# Shaping a nanobody against shikimate kinase

The target is shikimate kinase from a Rhodothermaceae bacterium.

Target sequence: MSRVFLTGFMGCGKSVTGALLAARLSVDFIDLDDRIVEMAGCSVEEIFSEQGEQTFRRLETAALQSLPNGIVCALGGGTFMDPENRAWSLNKAEVLYLRVGVPELVRRLRADRTARPLLQDQEGRPLGVAQMENRIRSMLDEREPIYRQAHQTIDVDGDTPENAADRCWEAYRSRNDRR

Starting nanobody, numbered sequentially: QVQLVESGGGLVQAGGSLRLSCAASGNLGHISELGWYRQTPGSQRELVATIIISRSRGAGNTNYVDSVKGRFTISGDNAKNTVYLQMSSLKPEDTAVYYCNLDEESFVSEFVDRYWGQGTQVTVSS

Backbone model:
Amino acid sequence: MSRVFLTGFMGCGKSVTGALLAARLSVDFIDLDDRIVEMAGCSVEEIFSEQGEQTFRRLETAALQSLPNGIVCALGGGTFMDPENRAWSLNKAEVLYLRVGVPELVRRLRADRTARPLLQDQEGRPLGVAQMENRIRSMLDEREPIYRQAHQTIDVDGDTPENAADRCWEAYRSRNDRR
Amino acid sequence: QVQLVESGGGLVQAGGSLRLSCAASGNLGHISELGWYRQTPGSQRELVATIIISRSRGAGNTNYVDSVKGRFTISGDNAKNTVYLQMSSLKPEDTAVYYCNLDEESFVSEFVDRYWGQGTQVTVSS
């Protein structure tokens, strides 16, 4: 078995769904951001804020290309946006795009306690609901054509993580089953 | 590097109008959120209005704080990378320093670069 990559916007559930899919496939699960943290010795936020986006990109590419075969990996929300990372991923893995609608993304991200600068003002306060939705919608509109270059798009809007993992498993099997 | 240049502030009588401008220069990303915030001494900056500017889709959705809806209008000129705040029916409580803000989302990450202008004073006399 080669690699299976999950891509999608923040809040789409890549890590939870990815771990469940890995269990169904009896393989290890890797979160790419965790791999980057291991390599760098500091957090993704620290890398970006202290060393800049270009350094983060180089570490991300190195982490991506160090992944072993026979795993499920959750990519970062922007990993697939980079042309080099996208080309490598499409050549070396089966890439599944987890598609979630904007209303559900907003709901999840508002409920999430994880600090994300994108969803905060300069004082660290959460954006108002309307501003957050406008920002998420605009970003997703720009990214959606790129995400759709994945080998498969899995519409998981409204799914539990378990159902999303089942859909991913069925999609992987249907493309890779022959005889 | 992005730079923001604000203009249009000043002194105006209650009920009057002003138009603020903010021109953004430098390397803009795929999606920029430009807006106006205001601040009085001793308070945090508060949102007034924002507008999304996309390289692919142009000027898009706007957002306003409730206290200015119907009186203020934000608009964009994509060709000049400029946003305007048309302020009408001004009240003494609108007196503040008005700051232009740009939040630029990184297309390849989940981080945002934030830029601020130097501020322009708006004073509404009764």

Every structure and effect here is a computer prediction, not a measurement.

## Phe111 to Tyr

Q: The binder's Phe111, in CDR3, touches the target's Val44, Glu45, Phe48 and Pro117. Is Tyr a gain, a loss or neutral?

A: Neutral, as predicted. Tyr retains only Phe48, suggesting the other contacts matter little.

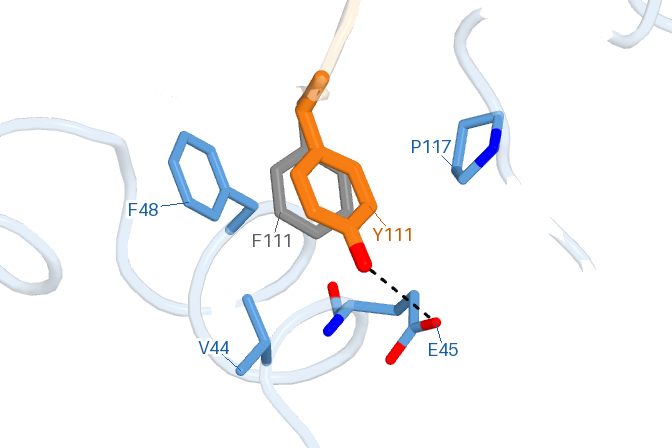
Phe111 to Tyr near target Val44, Glu45, Phe48 and Pro117, with the old side chain gray, the new orange and the target blue. Here and below, any dashes link polar atoms that lie close in one sampled model; the discussion ignores those that don't recur across predictions.

## Glu110 to Asp

Q: The binder's Glu110 rests on the target's Met10. With Asp, is binding more or less avid?

A: Apparently neither; predicted binding is unchanged. The shorter acid keeps Met10 and adds a salt bridge to target Arg143, without evident benefit.

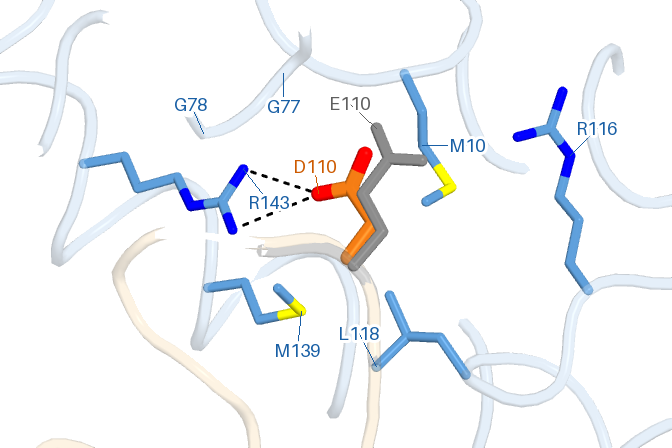
Glu110 to Asp near target Met10 and Arg143.

## Arg57 to Leu, Phe111 to Asp

Q: The binder's Arg57, in CDR2, touches target Asp141, while Phe111 covers the patch around target Phe48. What do Leu and Asp do to the interaction?

A: They loosen it greatly in the model, which finds no reliable arrangement for the complex. Putting an acid beside Phe48 and Glu45 may be costly, but either swap could be responsible.

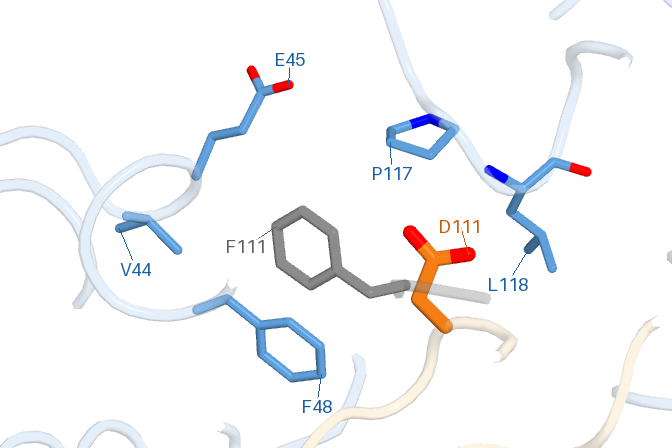
Phe111 to Asp, overlaid on the earlier pose, near target Glu45 and Phe48.

## Arg57 to Lys, Phe111 to Tyr

Q: The same binder residues, by target Asp141 and Phe48, become Lys and Tyr. Keep, cut or indifferent?

A: Indifferent; predicted binding is flat. Lys only grazes target Asp141 and Glu142, while Tyr meets Glu45 and Phe48. Both preserve the original chemistry.

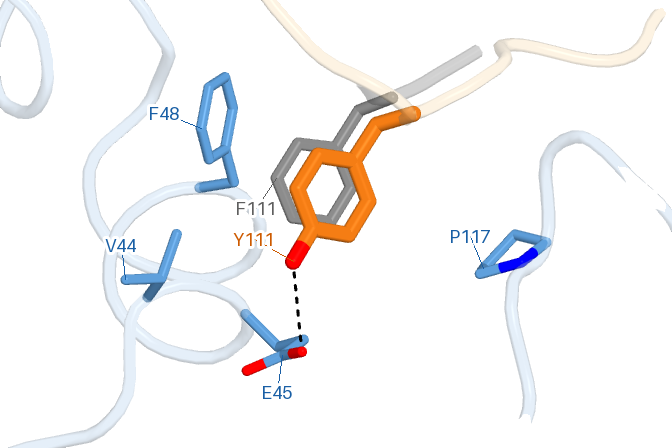
Phe111 to Tyr near target Glu45 and Phe48.

## Phe107 to Ile

Q: The binder's Phe107 lies against target Met81 and Glu142, its backbone hydrogen-bonded to Arg143. Is Ile a gain, a loss or neutral?

A: Neutral, by prediction. Ile loses Met81 but keeps the rest, so a ring seems optional.

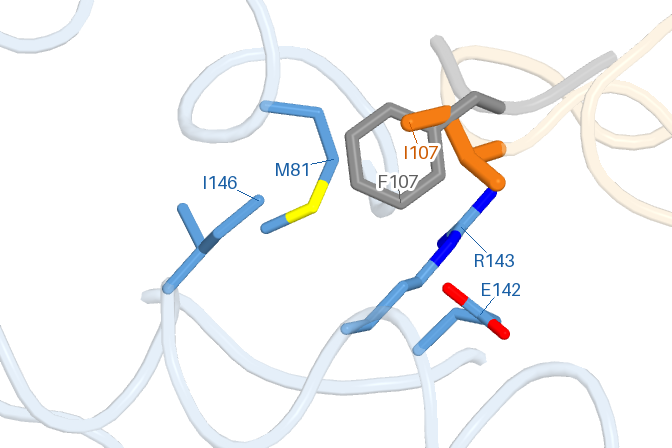
Phe107 to Ile near target Met81, Glu142 and Arg143.

## Ile52 to Leu, Phe107 to Asn

Q: The binder's Ile52 touches target Ser138, and Phe107 sits by Met81. With Leu and Asn, is binding more or less avid?

A: Less avid, the model suggests. Leu adds target Asn134 and Arg135, but Asn loses Phe's contacts, including the backbone bond. Position 107 may need a hydrophobe, though neither swap is isolated.

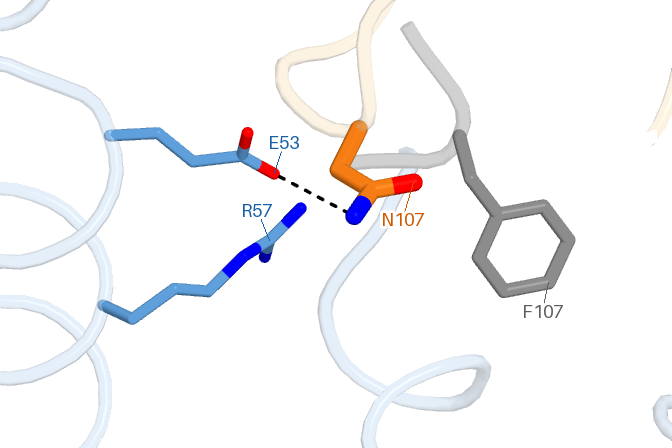
Phe107 to Asn, with the old binder overlaid on the new pose, near target Glu53 and Arg57.

## Leu28 to Ile, Ile31 to Leu

Q: In the binder's CDR1, Leu28 has no lasting contact, while Ile31 touches target Ser138, Met139 and Glu142. What does this pair do?

A: It tightens the predicted interaction, and this mutant becomes the baseline. Both positions' contacts are unchanged, leaving the gain unexplained.

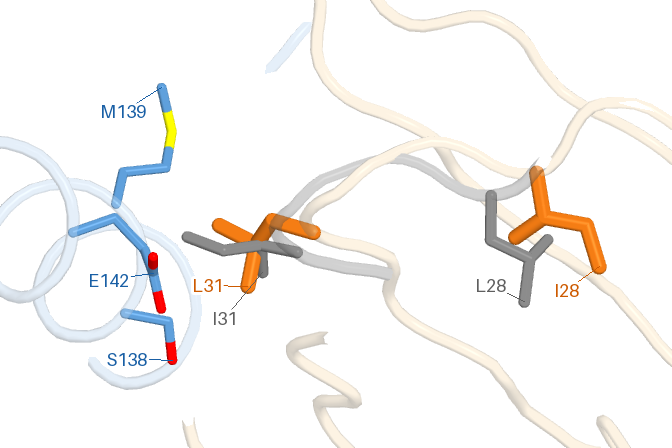
Leu28 to Ile and Ile31 to Leu, with target Ser138, Met139 and Glu142.

## Glu105 to Leu

Q: The binder's Glu105, in CDR3, lies against target Leu118 and Met139. Leu here: keep, cut or indifferent?

A: Keep; predicted binding improves, and Leu105 joins the baseline. It leans on target Arg135, and in later models Met139 too. These greasy surroundings probably suit a hydrocarbon better than a charge.

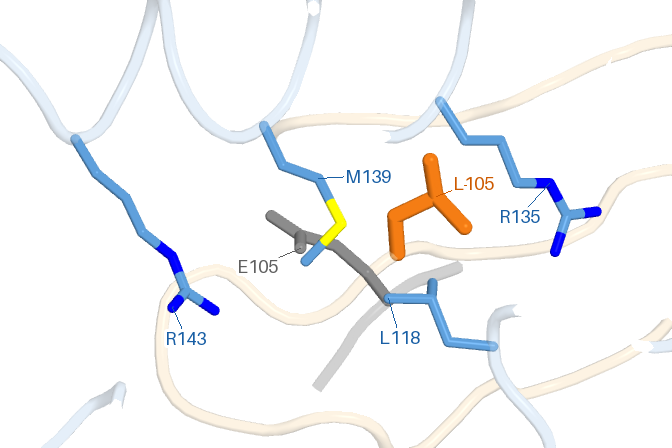
Glu105 to Leu near target Leu118, Arg135 and Met139.

## Val108 to Tyr

Q: The binder's Val108 touches target Glu53 and Arg57, with a backbone bond to the latter. Is Tyr a gain, a loss or neutral?

A: A predicted gain, carried into the baseline. Tyr spans target Arg57, Met81 and Asp82, while the binder's Ser106 and Ser109 pick up hydrogen bonds to Glu53. The larger ring may seat the whole loop better.

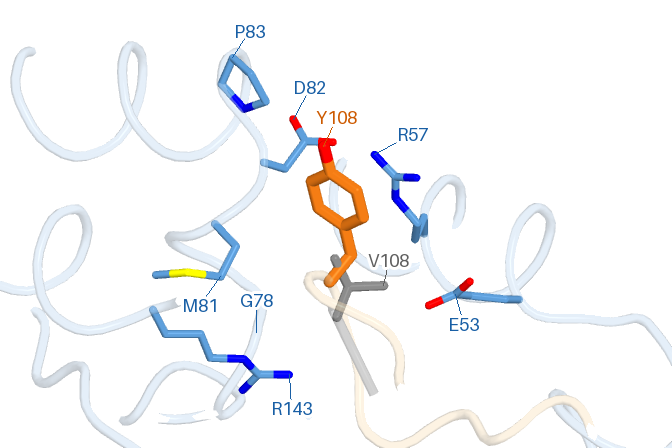
Val108 to Tyr near target Arg57, Met81 and Asp82.

## Glu33 to Gly

Q: The binder's Glu33 hydrogen-bonds to target Gln131 and forms a salt bridge with Arg135. With Gly, is binding more or less avid?

A: Far less avid, by prediction. Gly loses both partners, and CDR3 sheds contacts too. The acid probably acts as an anchor.

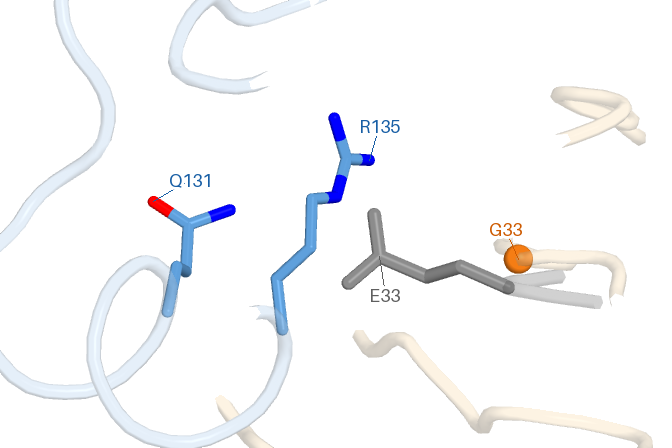
Glu33 to Gly near target Gln131 and Arg135.

## Glu33 to His, Phe107 to Trp

Q: The binder's Glu33 holds target Gln131 and Arg135, and Phe107 touches Met81, Glu142 and Arg143. What do His and Trp do?

A: They sharply loosen the modelled interaction. Trp keeps Phe's contacts, and His hydrogen-bonds to Arg135 but offers no salt bridge. The missing charge fits the Gly result, though Trp's bulk could contribute.

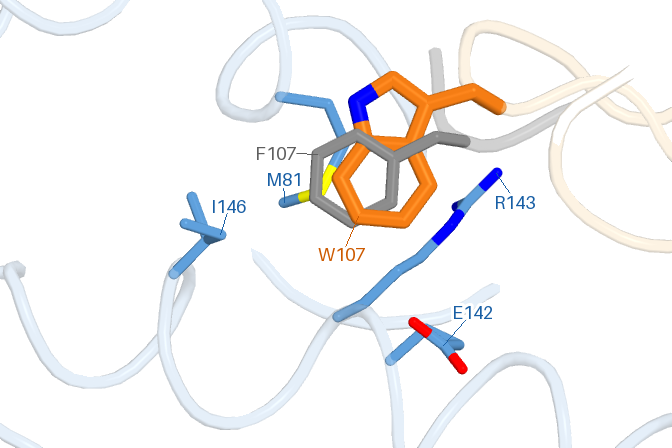
Phe107 to Trp near target Met81, Glu142 and Arg143.

## Phe111 to Tyr, Arg114 to Ser

Q: The binder's Phe111 now touches target Phe48 and Glu53, and Arg114 bonds to the backbone of Pro117 and Gln120. Tyr and Ser: keep, cut or indifferent?

A: Indifferent; computed binding is flat. Tyr keeps its partners, while Ser merely brushes target Gln122. Losing those bonds may be offset by removing a positive charge near target Arg135.

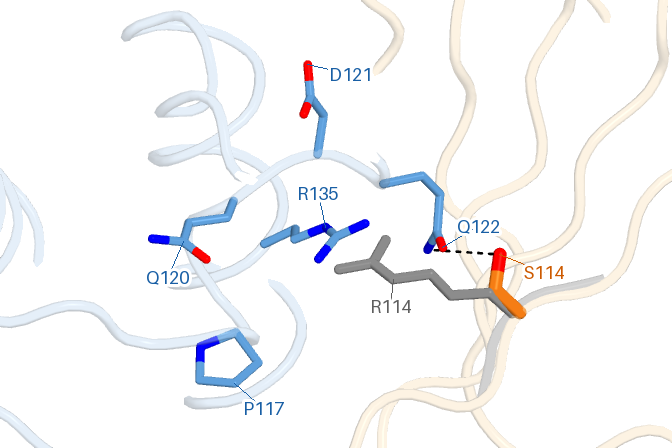
Arg114 to Ser near target Pro117, Gln120, Gln122 and Arg135.

## Thr50 to Ser, Leu105 to His

Q: The binder's Thr50 grazes target Gln131, and Leu105 sits on Arg135 and Met139. Are Ser and His a gain, a loss or neutral?

A: A large predicted loss. Ser still grazes Gln131, while His adds target Leu118 and a hydrogen bond to Arg135. Polarity at 105 is the likelier cause, echoing Glu there, but Ser cannot be excluded.

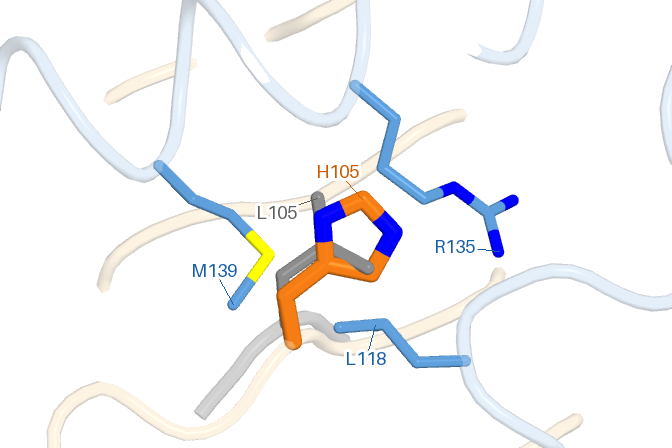
Leu105 to His near target Leu118, Arg135 and Met139.

## Phe107 to Ile, Phe111 to Tyr

Q: These binder rings rest by target Met81 and Phe48, respectively. With Ile and Tyr, is binding more or less avid?

A: Apparently neither, in the model. Ile again gives up Met81 but keeps its backbone bond to target Arg143, and Tyr holds Phe48 and Glu53. The swaps seem tolerated together, as they are separately.

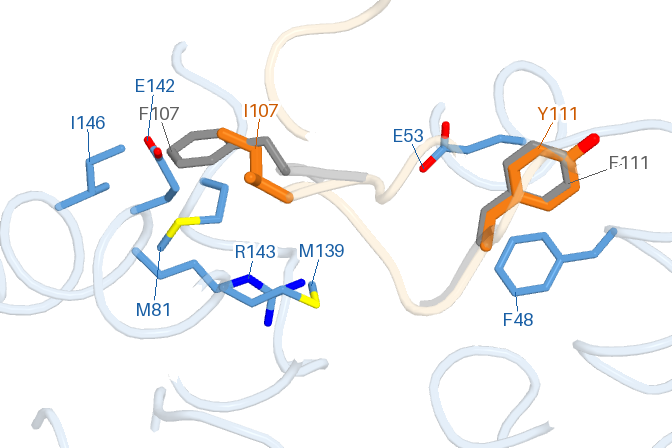
Phe107 to Ile and Phe111 to Tyr near target Phe48, Met81 and Arg143.

## Ser56 to Thr, Phe111 to Tyr

Q: The binder's Ser56 skims target Glu142, and Phe111 meets Phe48 and Glu53. What do Thr and Tyr do?

A: Nothing notable; the predicted interaction holds. Both keep the same contacts, so the added methyl and hydroxyl seem to contribute little.

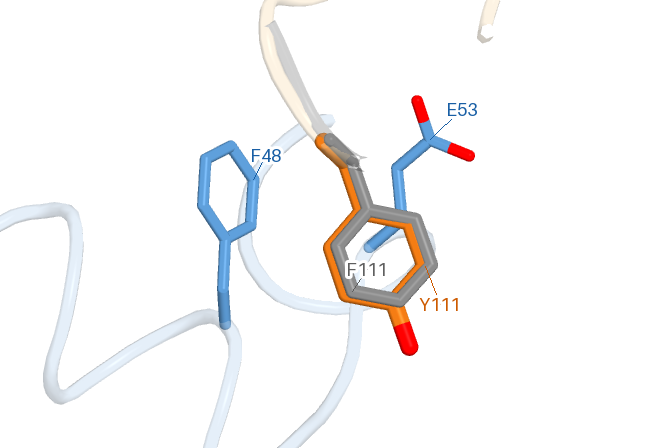
Phe111 to Tyr near target Phe48 and Glu53.

## Arg57 to Asn

Q: The binder's Arg57 now forms a salt bridge with target Glu142. Asn here: keep, cut or indifferent?

A: Indifferent; predicted binding is flat. Asn scarcely reaches Glu142, so this bridge looks dispensable.

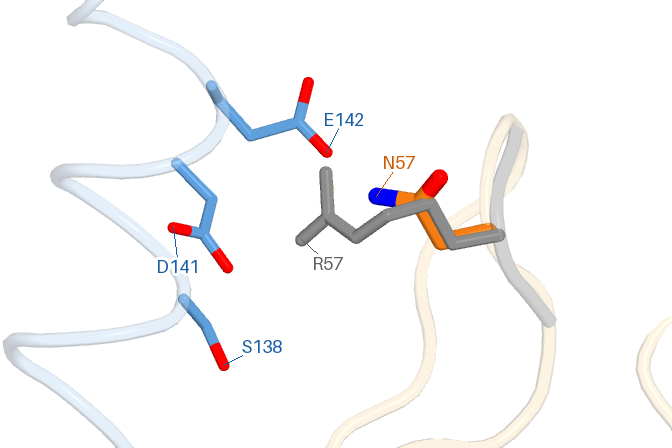
Arg57 to Asn near target Asp141 and Glu142.

## Glu110 to Asp, Phe111 to Tyr

Q: The binder's Glu110 touches target Met10 and pairs with Arg116, while Phe111 meets Phe48 and Glu53. Are Asp and Tyr a gain, a loss or neutral?

A: Neutral, as computed. Only the Met10 and Phe48 contacts remain, and they apparently suffice.

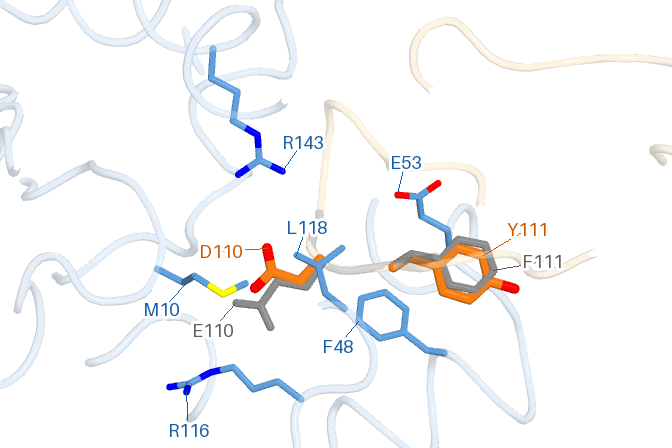
Glu110 to Asp and Phe111 to Tyr near target Met10, Phe48 and Arg116.

## Ser106 to Thr, Arg114 to Lys

Q: The binder's Ser106 hydrogen-bonds to target Glu53, and Arg114 to the backbone of Pro117 and Gln120. With Thr and Lys, is binding more or less avid?

A: Less avid, the model suggests. Thr and the binder's Ser109 both lose their bonds to Glu53. Lys loses Arg's bonds yet, unlike Ser114, stays positive near target Arg135. Either swap could explain the drop.

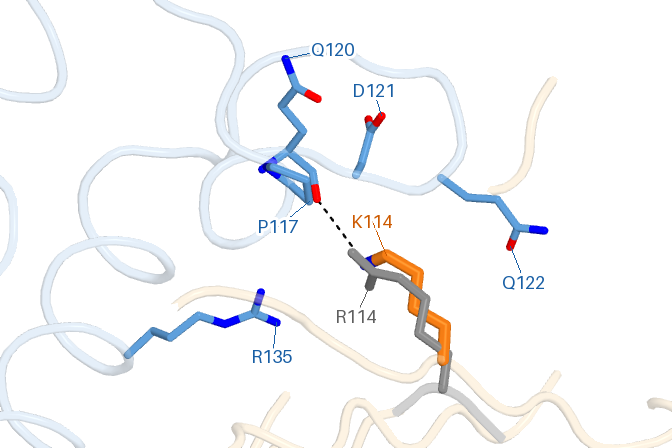
Arg114 to Lys near target Pro117, Gln120 and Arg135.

## What the target wants

The best design carries Leu28 to Ile, Ile31 to Leu, Glu105 to Leu and Val108 to Tyr. Its interface is confidently modelled, and its predicted binding is far better than at the start.

Final sequence: QVQLVESGGGLVQAGGSLRLSCAASGNIGHLSELGWYRQTPGSQRELVATIIISRSRGAGNTNYVDSVKGRFTISGDNAKNTVYLQMSSLKPEDTAVYYCNLDELSFYSEFVDRYWGQGTQVTVSS

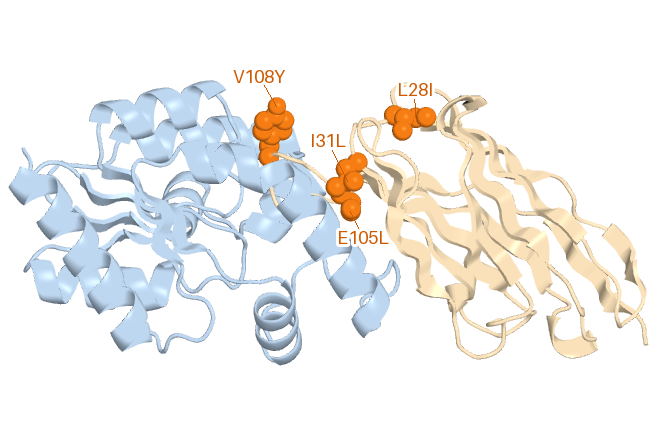
The final complex, with the target pale blue, the binder pale orange and the changed side chains as orange spheres.

The predictions favor an acid at binder position 33 facing target Arg135, a hydrophobe at 105 beside Arg135 and Met139, and Tyr at 108 across target Arg57, Met81 and Asp82. In the binder, Ile28 and Leu31 help as a pair, Phe or Ile serves at 107, and Phe or Tyr at 111. Its Ser106 and Ser109 hold target Glu53, while positions 56, 57 and 110 tolerate modest changes.

Above all, the predictions argue against removing the binder's Glu33. Less certainly, since each came with another swap, they disfavor His105, Asn107, Asp111 and the pairing of Thr106 with Lys114.